# Interface preferences of a minibinder against a LuxR-family regulator

A phenylalanine projects from a helix of the target, a LuxR-family two-component transcriptional regulator from the Bacteroidota/Chlorobiota group, and meets helices 3 and 4 of a 92-residue minibinder. Beside it lie a nonpolar patch and glycine-rich loops, while binder helix 1 faces a more polar edge. All structures and binding effects described here are computed, and none is measured.

Target sequence: MKPENALIKVAIIEDNPVLRNSLKDVLNDSGRLKVVSILDSSHLIVPEYRKTLPDVALVDIGLKNNESGIDCVRVIHHYFPEIRIMMYTVFADDQKIFDSICAGASGYLLKHTPPEEITQSLIMLYEGGAPITPSIANRVLEIFREKNQPALSNWGLTAREKEILEWLAMGETYQDIADKLYISISTVRTHIMHIYEKLQVNSKIEAIRKLKP

Starting binder: SRELMKRILRHELRELQKEAKDDEISEEIKKLLRKAIKKLKEYIKDLDEDVAQKIIKIGVKIWQLIKAKGKKNSKDVAVIFVLFRIQILQNQ

A model of the two together, with the target as the first chain:
Amino acid sequence: MKPENALIKVAIIEDNPVLRNSLKDVLNDSGRLKVVSILDSSHLIVPEYRKTLPDVALVDIGLKNNESGIDCVRVIHHYFPEIRIMMYTVFADDQKIFDSICAGASGYLLKHTPPEEITQSLIMLYEGGAPITPSIANRVLEIFREKNQPALSNWGLTAREKEILEWLAMGETYQDIADKLYISISTVRTHIMHIYEKLQVNSKIEAIRKLKP
Amino acid sequence: SRELMKRILRHELRELQKEAKDDEISEEIKKLLRKAIKKLKEYIKDLDEDVAQKIIKIGVKIWQLIKAKGKKNSKDVAVIFVLFRIQILQNQ
Repeated sequence: MKPENALIKVAIIEDNPVLRNSLKDVLNDSGRLKVVSILDSSHLIVPEYRKTLPDVALVDIGLKNNESGIDCVRVIHHYFPEIRIMMYTVFADDQKIFDSICAGASGYLLKHTPPEEITQSLIMLYEGGAPITPSIANRVLEIFREKNQPALSNWGLTAREKEILEWLAMGETYQDIADKLYISISTVRTHIMHIYEKLQVNSKIEAIRKLKP
Repeated sequence: SRELMKRILRHELRELQKEAKDDEISEEIKKLLRKAIKKLKEYIKDLDEDVAQKIIKIGVKIWQLIKAKGKKNSKDVAVIFVLFRIQILQNQ
């Protein structure tokens, strides 16, 4: 093989011998991929990958002895950040998805994915995409929203504006707020207008919802 | 260590630069990615927390645009994967 036609080097971390043999055969028969490493735990990753130099890794979360493939992802991403990592797992819960991404995964496939789709997904992963089972894609977007809802300080509210918003959430009237802060009701209205602009909302109810996760 | 973190961040920068050139990503998202890339280059120099917060604010805008699309593609998700990892590195 000429170097410009070199196969994409694949590492597999999977403890099921039938599955990893099937994956090896399918991937090696693809004409684009070559399996260069198969491991079932994290402790040999560093010496093995220094020798085999994989381009991409296919990692199952559920390893033998209740070992987590997410720890394998952390080790790979820490020592070999160039290696693109795809999860291939039965786990679909939000915590596993989040932990995998944070550990360094760049793709997430459920194990019902057909073998020929796995081949195309590893090629896509190598080329810079994020292969992902469609149902998981929607979960990833919702998890991002939940983890990154701006705190009120991230919207640029001043300490005074936070105080006013908290009083509103407690049911205080504009006059009550003005009395508490020793300012005019007109000044309170100005503050509330700026609060709504900063929070990108149009109502008290919407603004109060920004206080809650 | 700081040098290891910078090495990881440089790799994530290269991945975002690839996404910013991809035809499957809308021009609105590409404009925001280019801003995020500029801030990520700045972050890598000093690991300044204030710069990282600006990257997250851009990321929220990108998420809003991706969420508004009827069909999500793997490139959109790849951008979100990188933003998650930047968020985690900030919290260390």

Each round mutates the reference, meaning the best design so far. Mutations carry forward only where stated.

## The helices around target Phe144

In round 1, tyrosine in place of Trp63 and serine in place of Arg85 seem highly unfavorable to predicted binding. On binder helix 3, Trp63 lies against target Phe144 and Arg145 and hydrogen-bonds to the Leu141 backbone. On helix 4, Arg85 bonds to the backbone of target Ala105. The smaller replacements may fail to reach these partners, but the variant cannot be placed reliably, and neither mutation is tested alone.

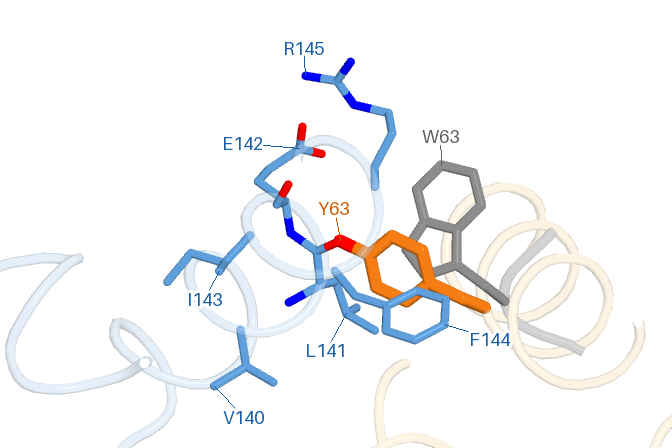
Tyrosine (orange) in place of Trp63 (gray), overlaid on the reference pose beside target Leu141, Phe144 and Arg145 (blue). Each close-up shows one of several predicted models, with close polar atoms joined by dashes; the description keeps to bonds found in a majority of the models.

Round 2, tyrosine in place of Ser74 and tryptophan in place of Phe81, is predicted to give a much worse binder. In reference helix 4, Ser74 touches target Met124 and pairs backbone to backbone with Ala130. Phe81 sits among target Ile101, Ala105, Ser106, Gly107, Ile132 and Val140. No dependable binding geometry emerges for the variant, so crowding by either larger side chain remains an inference.

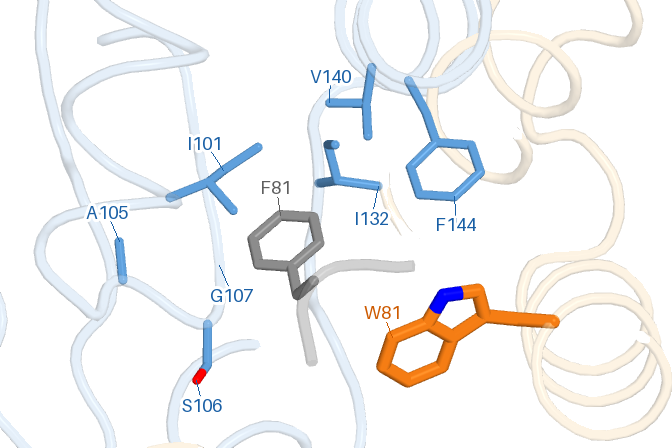
Tryptophan in place of Phe81, overlaid on the reference pose among target Ile101, Ala105, Ile132 and Val140.

With methionine in place of Val77 and histidine in place of Ile88, the round 3 binder is predicted to hold the target far more firmly. On helix 4, Val77 touches target Ala130 and Ile132, whereas Met77 reaches Ile132, Ala137, Val140 and Leu141. His88 meets target Cys102 as isoleucine does. Binder Arg14 also gains a salt bridge to target Glu82, and binder Ile80 gains contact with Leu141. Fuller coverage of the nonpolar patch by the long, flexible methionine is a plausible cause, though the credit belongs to the pair. Both mutations enter the reference.

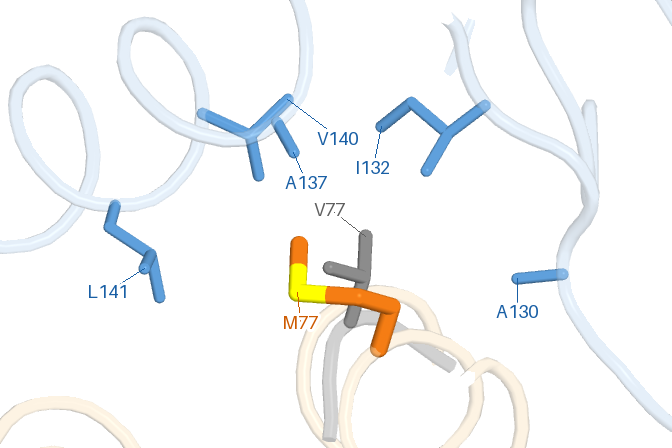
Methionine in place of Val77, with target Ala130, Ile132, Ala137, Val140 and Leu141.

## The flanks of the nonpolar patch

In round 4, lysine in place of Arg14 and isoleucine in place of Lys75 appear very unfavorable to modelled binding. Arg14 on helix 1 pairs with target Glu82, while Lys75 on helix 4 bonds to the target Glu127 backbone and lies along Gly128 and Gly129. Lysine keeps the charge at position 14, but isoleucine cannot donate a side-chain hydrogen bond. That loss may matter, although the variant's placement is too uncertain to tell.

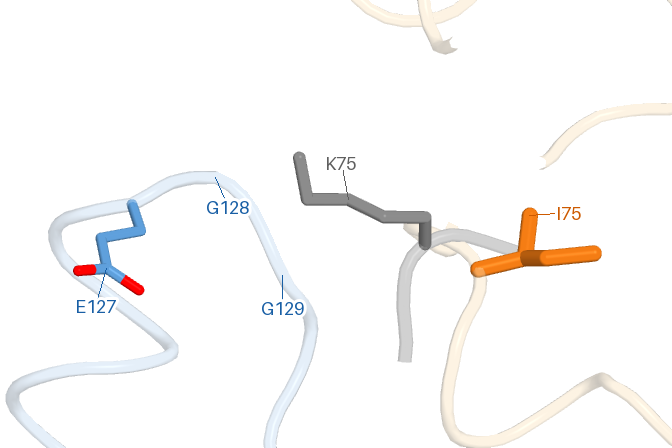
Isoleucine in place of Lys75, overlaid on the reference pose beside target Glu127, Gly128 and Gly129.

Round 5, arginine in place of Leu83, yields what is expected to be a much poorer binder. This helix 4 leucine rests against target Phe144, and the variant has no well-defined bound arrangement. The likely difficulty is fitting a long, charged side chain into a nonpolar contact.

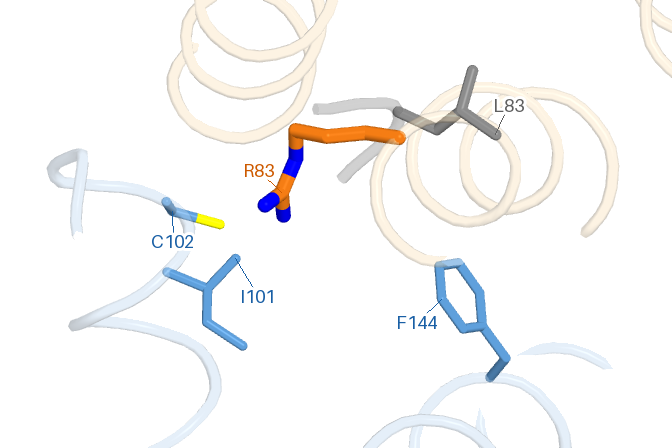
Arginine in place of Leu83, with target Ile101, Cys102 and Phe144.

With glutamate in place of Gln53 in round 6, the predicted hold is about as firm as before. Neither residue makes a persistent target contact from this helix 3 position, which probably explains why the added charge matters little.

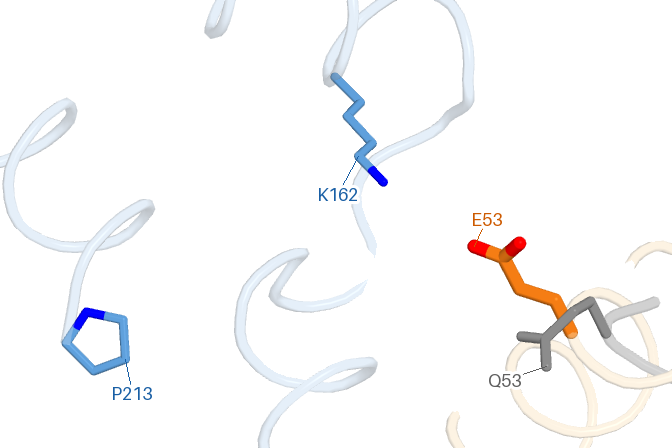
Glutamate in place of Gln53, with target Lys162 and Pro213.

In round 7, proline in place of Val60 and leucine in place of Ala78 seem strongly detrimental to computed binding. Pro60 keeps the valine's contact with target Asn148 but loses Leu152. Position 78 shifts from target Gly129 to Ala130, and binder Lys75 also loses Gly129. Proline, which lacks a backbone amide hydrogen, may disturb helix 3, or leucine may crowd helix 4 against the target loop.

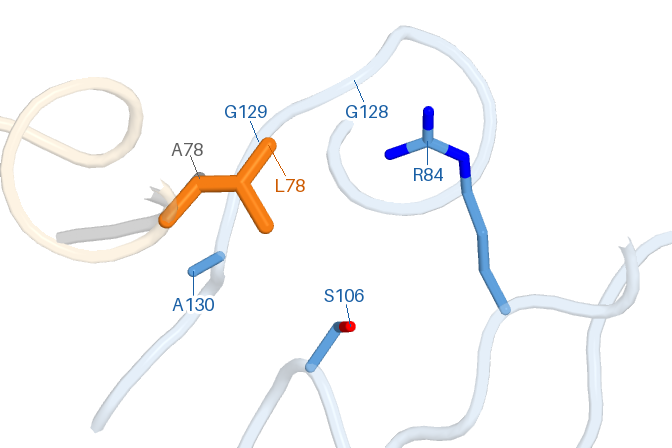
Leucine in place of Ala78, with target Gly128, Gly129 and Ala130.

Round 8, lysine in place of Glu15, is probably neutral for predicted binding. On helix 1, Glu15 forms a salt bridge with target Arg84 but sits near the negative Glu82. Lysine removes both interactions and brings its own positive charge near Arg84. Neither charge appears ideal for this mixed surface.

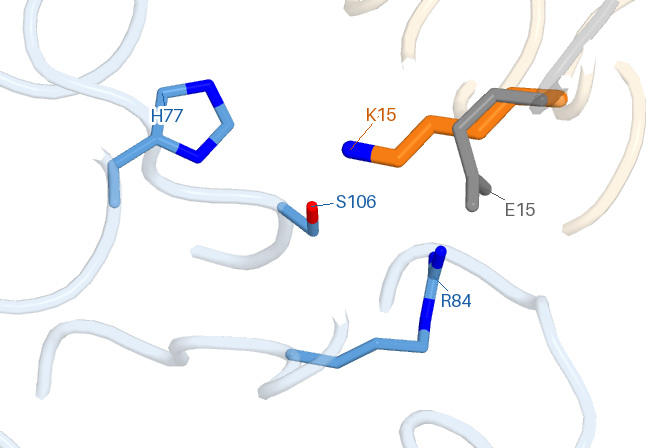
Lysine in place of Glu15, with target His77, Arg84 and Ser106.

With aspartate in place of Trp63 and threonine in place of Ile66, the round 9 binder is modelled to hold the target far less firmly. Asp63 forms a salt bridge with target Arg145 but gives up the tryptophan's packing against Phe144 and its bond to the Leu141 backbone. Further along helix 3, Ile66 only grazes target Leu141, and Thr66 has no lasting contact. The new charge pair seems a poor substitute for the broad indole ring, though the threonine may contribute.

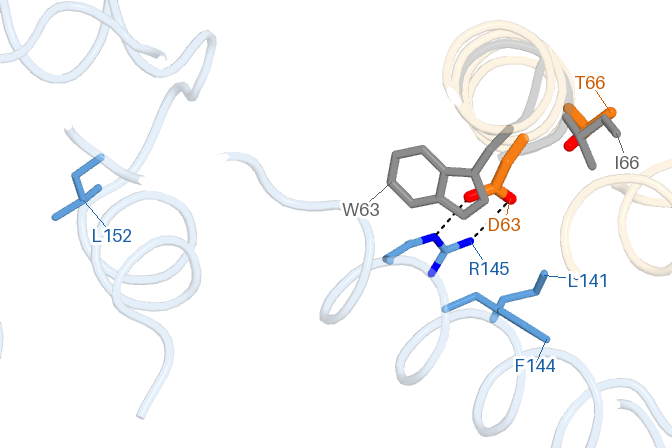
Aspartate in place of Trp63 and threonine in place of Ile66, with target Leu141, Phe144, Arg145 and Leu152.

## The aromatic surface and the polar edge

In round 10, methionine in place of Phe84 appears favorable to predicted binding. From helix 4, Met84 retains target Phe98, Ile101, Ile143 and Phe144 but leaves Val140, which binder Phe81 now touches. A flexible chain may fit between the target's rings more comfortably and let Phe81 settle. Met84 joins the reference.

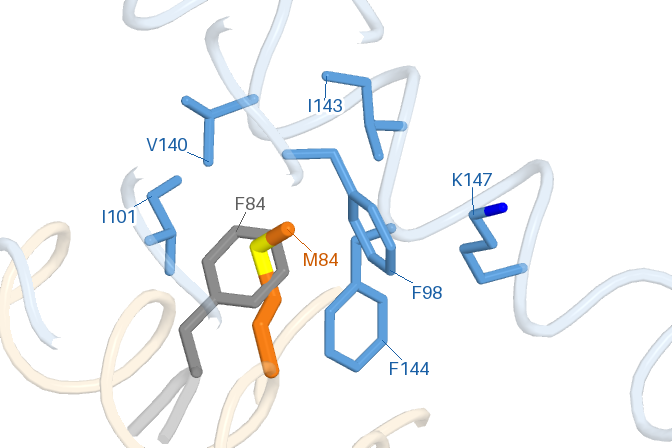
Methionine in place of Phe84, with target Phe98, Ile101, Val140, Ile143 and Phe144.

Round 11, tyrosine in place of Ile8 and leucine in place of Glu19, is predicted to give a better binder. On helix 1, Ile8 has no regular partner, whereas Tyr8 hydrogen-bonds to target His78, and binder Arg7 gains a bond to that residue's backbone. Position 19 only brushes target Gly128 either way. The new polar contacts offer the likelier explanation, though the mutations are not separated. Both carry forward.

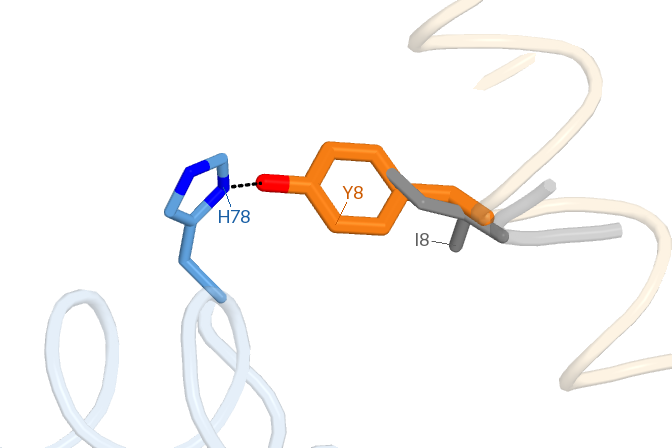
Tyrosine in place of Ile8, with target His78.

With lysine in place of His11 in round 12, the binder is expected to hold about as firmly. This helix 1 position keeps target Pro81 and adds Glu82, without a salt bridge, while binder Leu4 loses target His78. These peripheral shifts may be minor or may cancel.

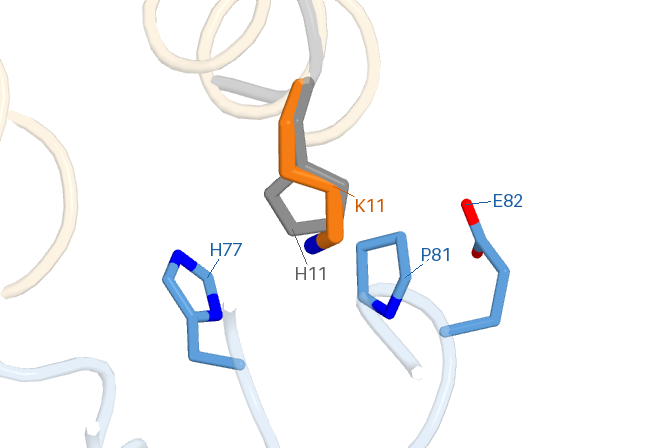
Lysine in place of His11, with target His77, Pro81 and Glu82.

## The pocket at target Ile132 and the surrounding rim

In round 13, threonine in place of Lys67 and phenylalanine in place of Met77 seem inconsequential for computed binding. Position 67 on helix 3 hardly reaches the target in either form. Phe77 keeps target Ile132, Ala137 and Leu141 while losing Val140, suggesting that another large nonpolar residue can serve here.

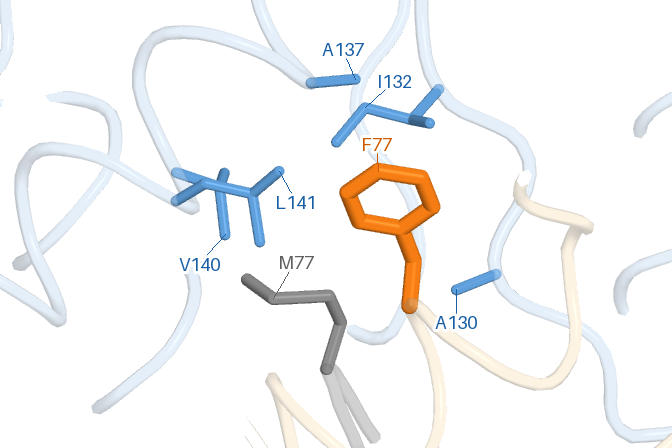
Phenylalanine in place of Met77, with target Ile132, Ala137, Val140 and Leu141.

Round 14, isoleucine in place of Met77 and tyrosine in place of Phe81, gives a worse predicted binder. Like the original valine, Ile77 touches only target Ala130 and Ile132. Tyr81 keeps the phenylalanine's partners but brings a hydroxyl into a largely nonpolar pocket. Shorter reach, the cost of burying that hydroxyl, or both could account for the decline.

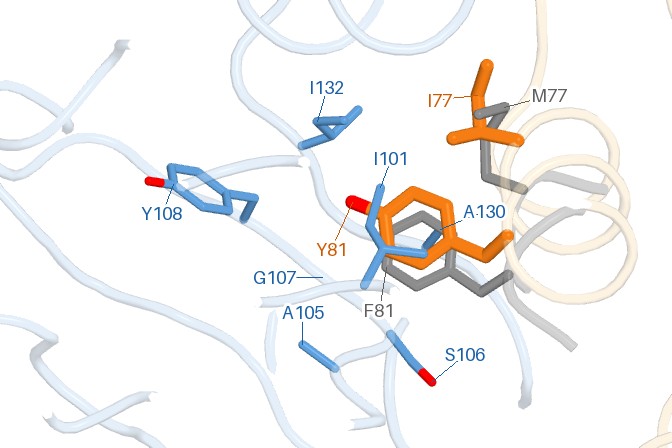
Isoleucine in place of Met77 and tyrosine in place of Phe81, with target Ile101, Ala105, Gly107, Ala130 and Ile132.

With arginine in place of Val60 in round 15, the modelled hold is essentially unchanged. Valine touches target Asn148 and Leu152, whereas arginine lies against Asn148 and Pro150 and bonds to the Arg145 and Asn148 backbones. Other helix 3 contacts appear, but binder Trp63 loses Leu152 and binder Gln87 loses its bond to Asn148, so gains may offset losses.

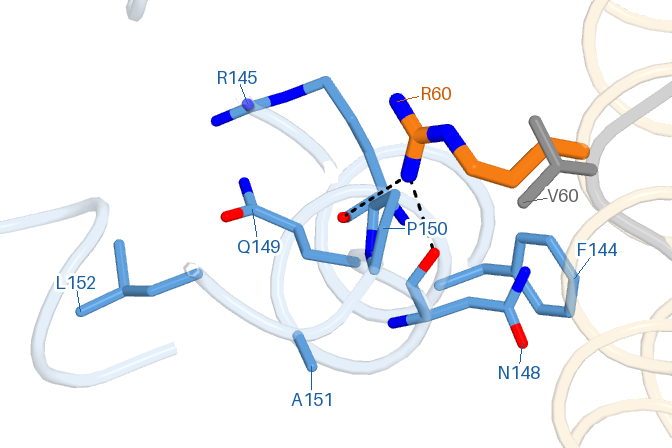
Arginine in place of Val60, with target Arg145, Asn148, Pro150 and Leu152.

In round 16, isoleucine in place of Gln87 appears to make little difference to predicted binding. This helix 4 position trades hydrogen bonds to target Asn148 and the Lys147 backbone for nonpolar contact with Phe144, apparently an even exchange.

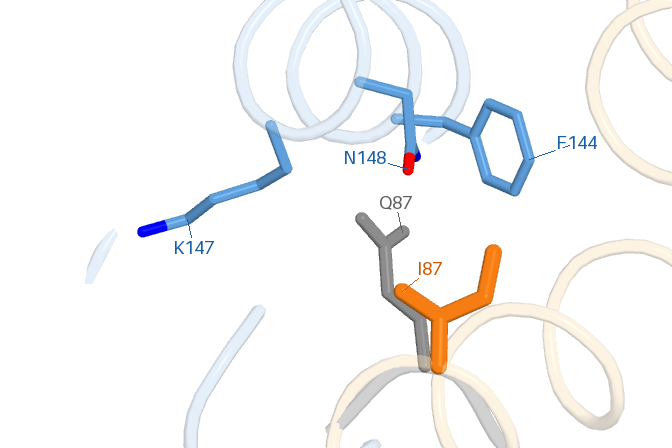
Isoleucine in place of Gln87, with target Phe144, Lys147 and Asn148.

Round 17, tyrosine in place of His88, is computed to be roughly neutral. Near the end of helix 4, tyrosine keeps target Cys102 and also reaches Phe98. The contacts do not explain why this extra packing brings no gain.

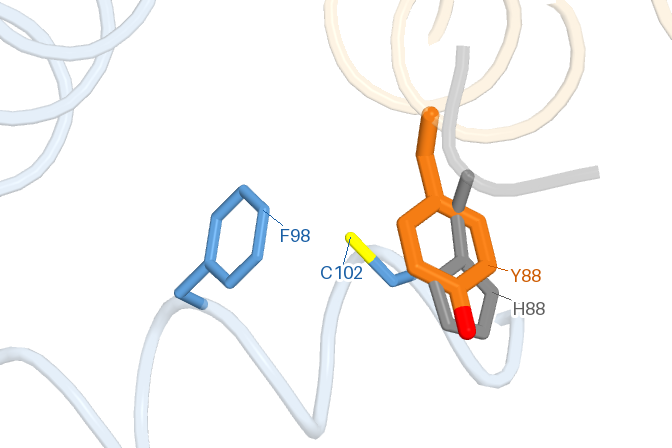
Tyrosine in place of His88, with target Phe98 and Cys102.

## The whole interface

The best design overall is the round 11 variant, which carries Tyr8, Leu19, Met77, Met84 and His88. It is predicted to bind far better than the start, with a confidently modelled interface.

Final binder: SRELMKRYLRHELRELQKLAKDDEISEEIKKLLRKAIKKLKEYIKDLDEDVAQKIIKIGVKIWQLIKAKGKKNSKDMAVIFVLMRIQHLQNQ

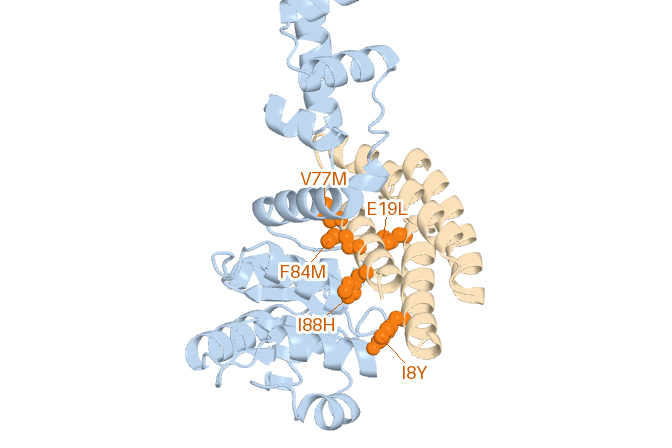
The final complex, with the target pale blue, the binder pale orange and side chains that differ from the start as orange spheres.

The predictions favor a nonpolar face on binder helix 4. It has a far-reaching methionine or phenylalanine at 77 for target Ala137 and Leu141, phenylalanine at 81 between target Ile101 and Ile132, and leucine at 83 and flexible methionine at 84 toward target Phe144. Binder Trp63 covers the same target helix from helix 3. Around this core, the favored design bonds binder Ser74, Lys75 and Arg85 to the target backbone, Tyr8 to target His78, and Arg14 to target Glu82. Binder positions 11, 15, 53, 67, 87 and 88 tolerate the alternatives tried, and 60 accepts arginine.

The predictions most directly disfavor arginine at binder position 83. Evidence from paired mutations also argues against smaller residues at 63 or 85, added bulk at 74, 78 or 81, short branched residues at 75 or 77, and proline at 60.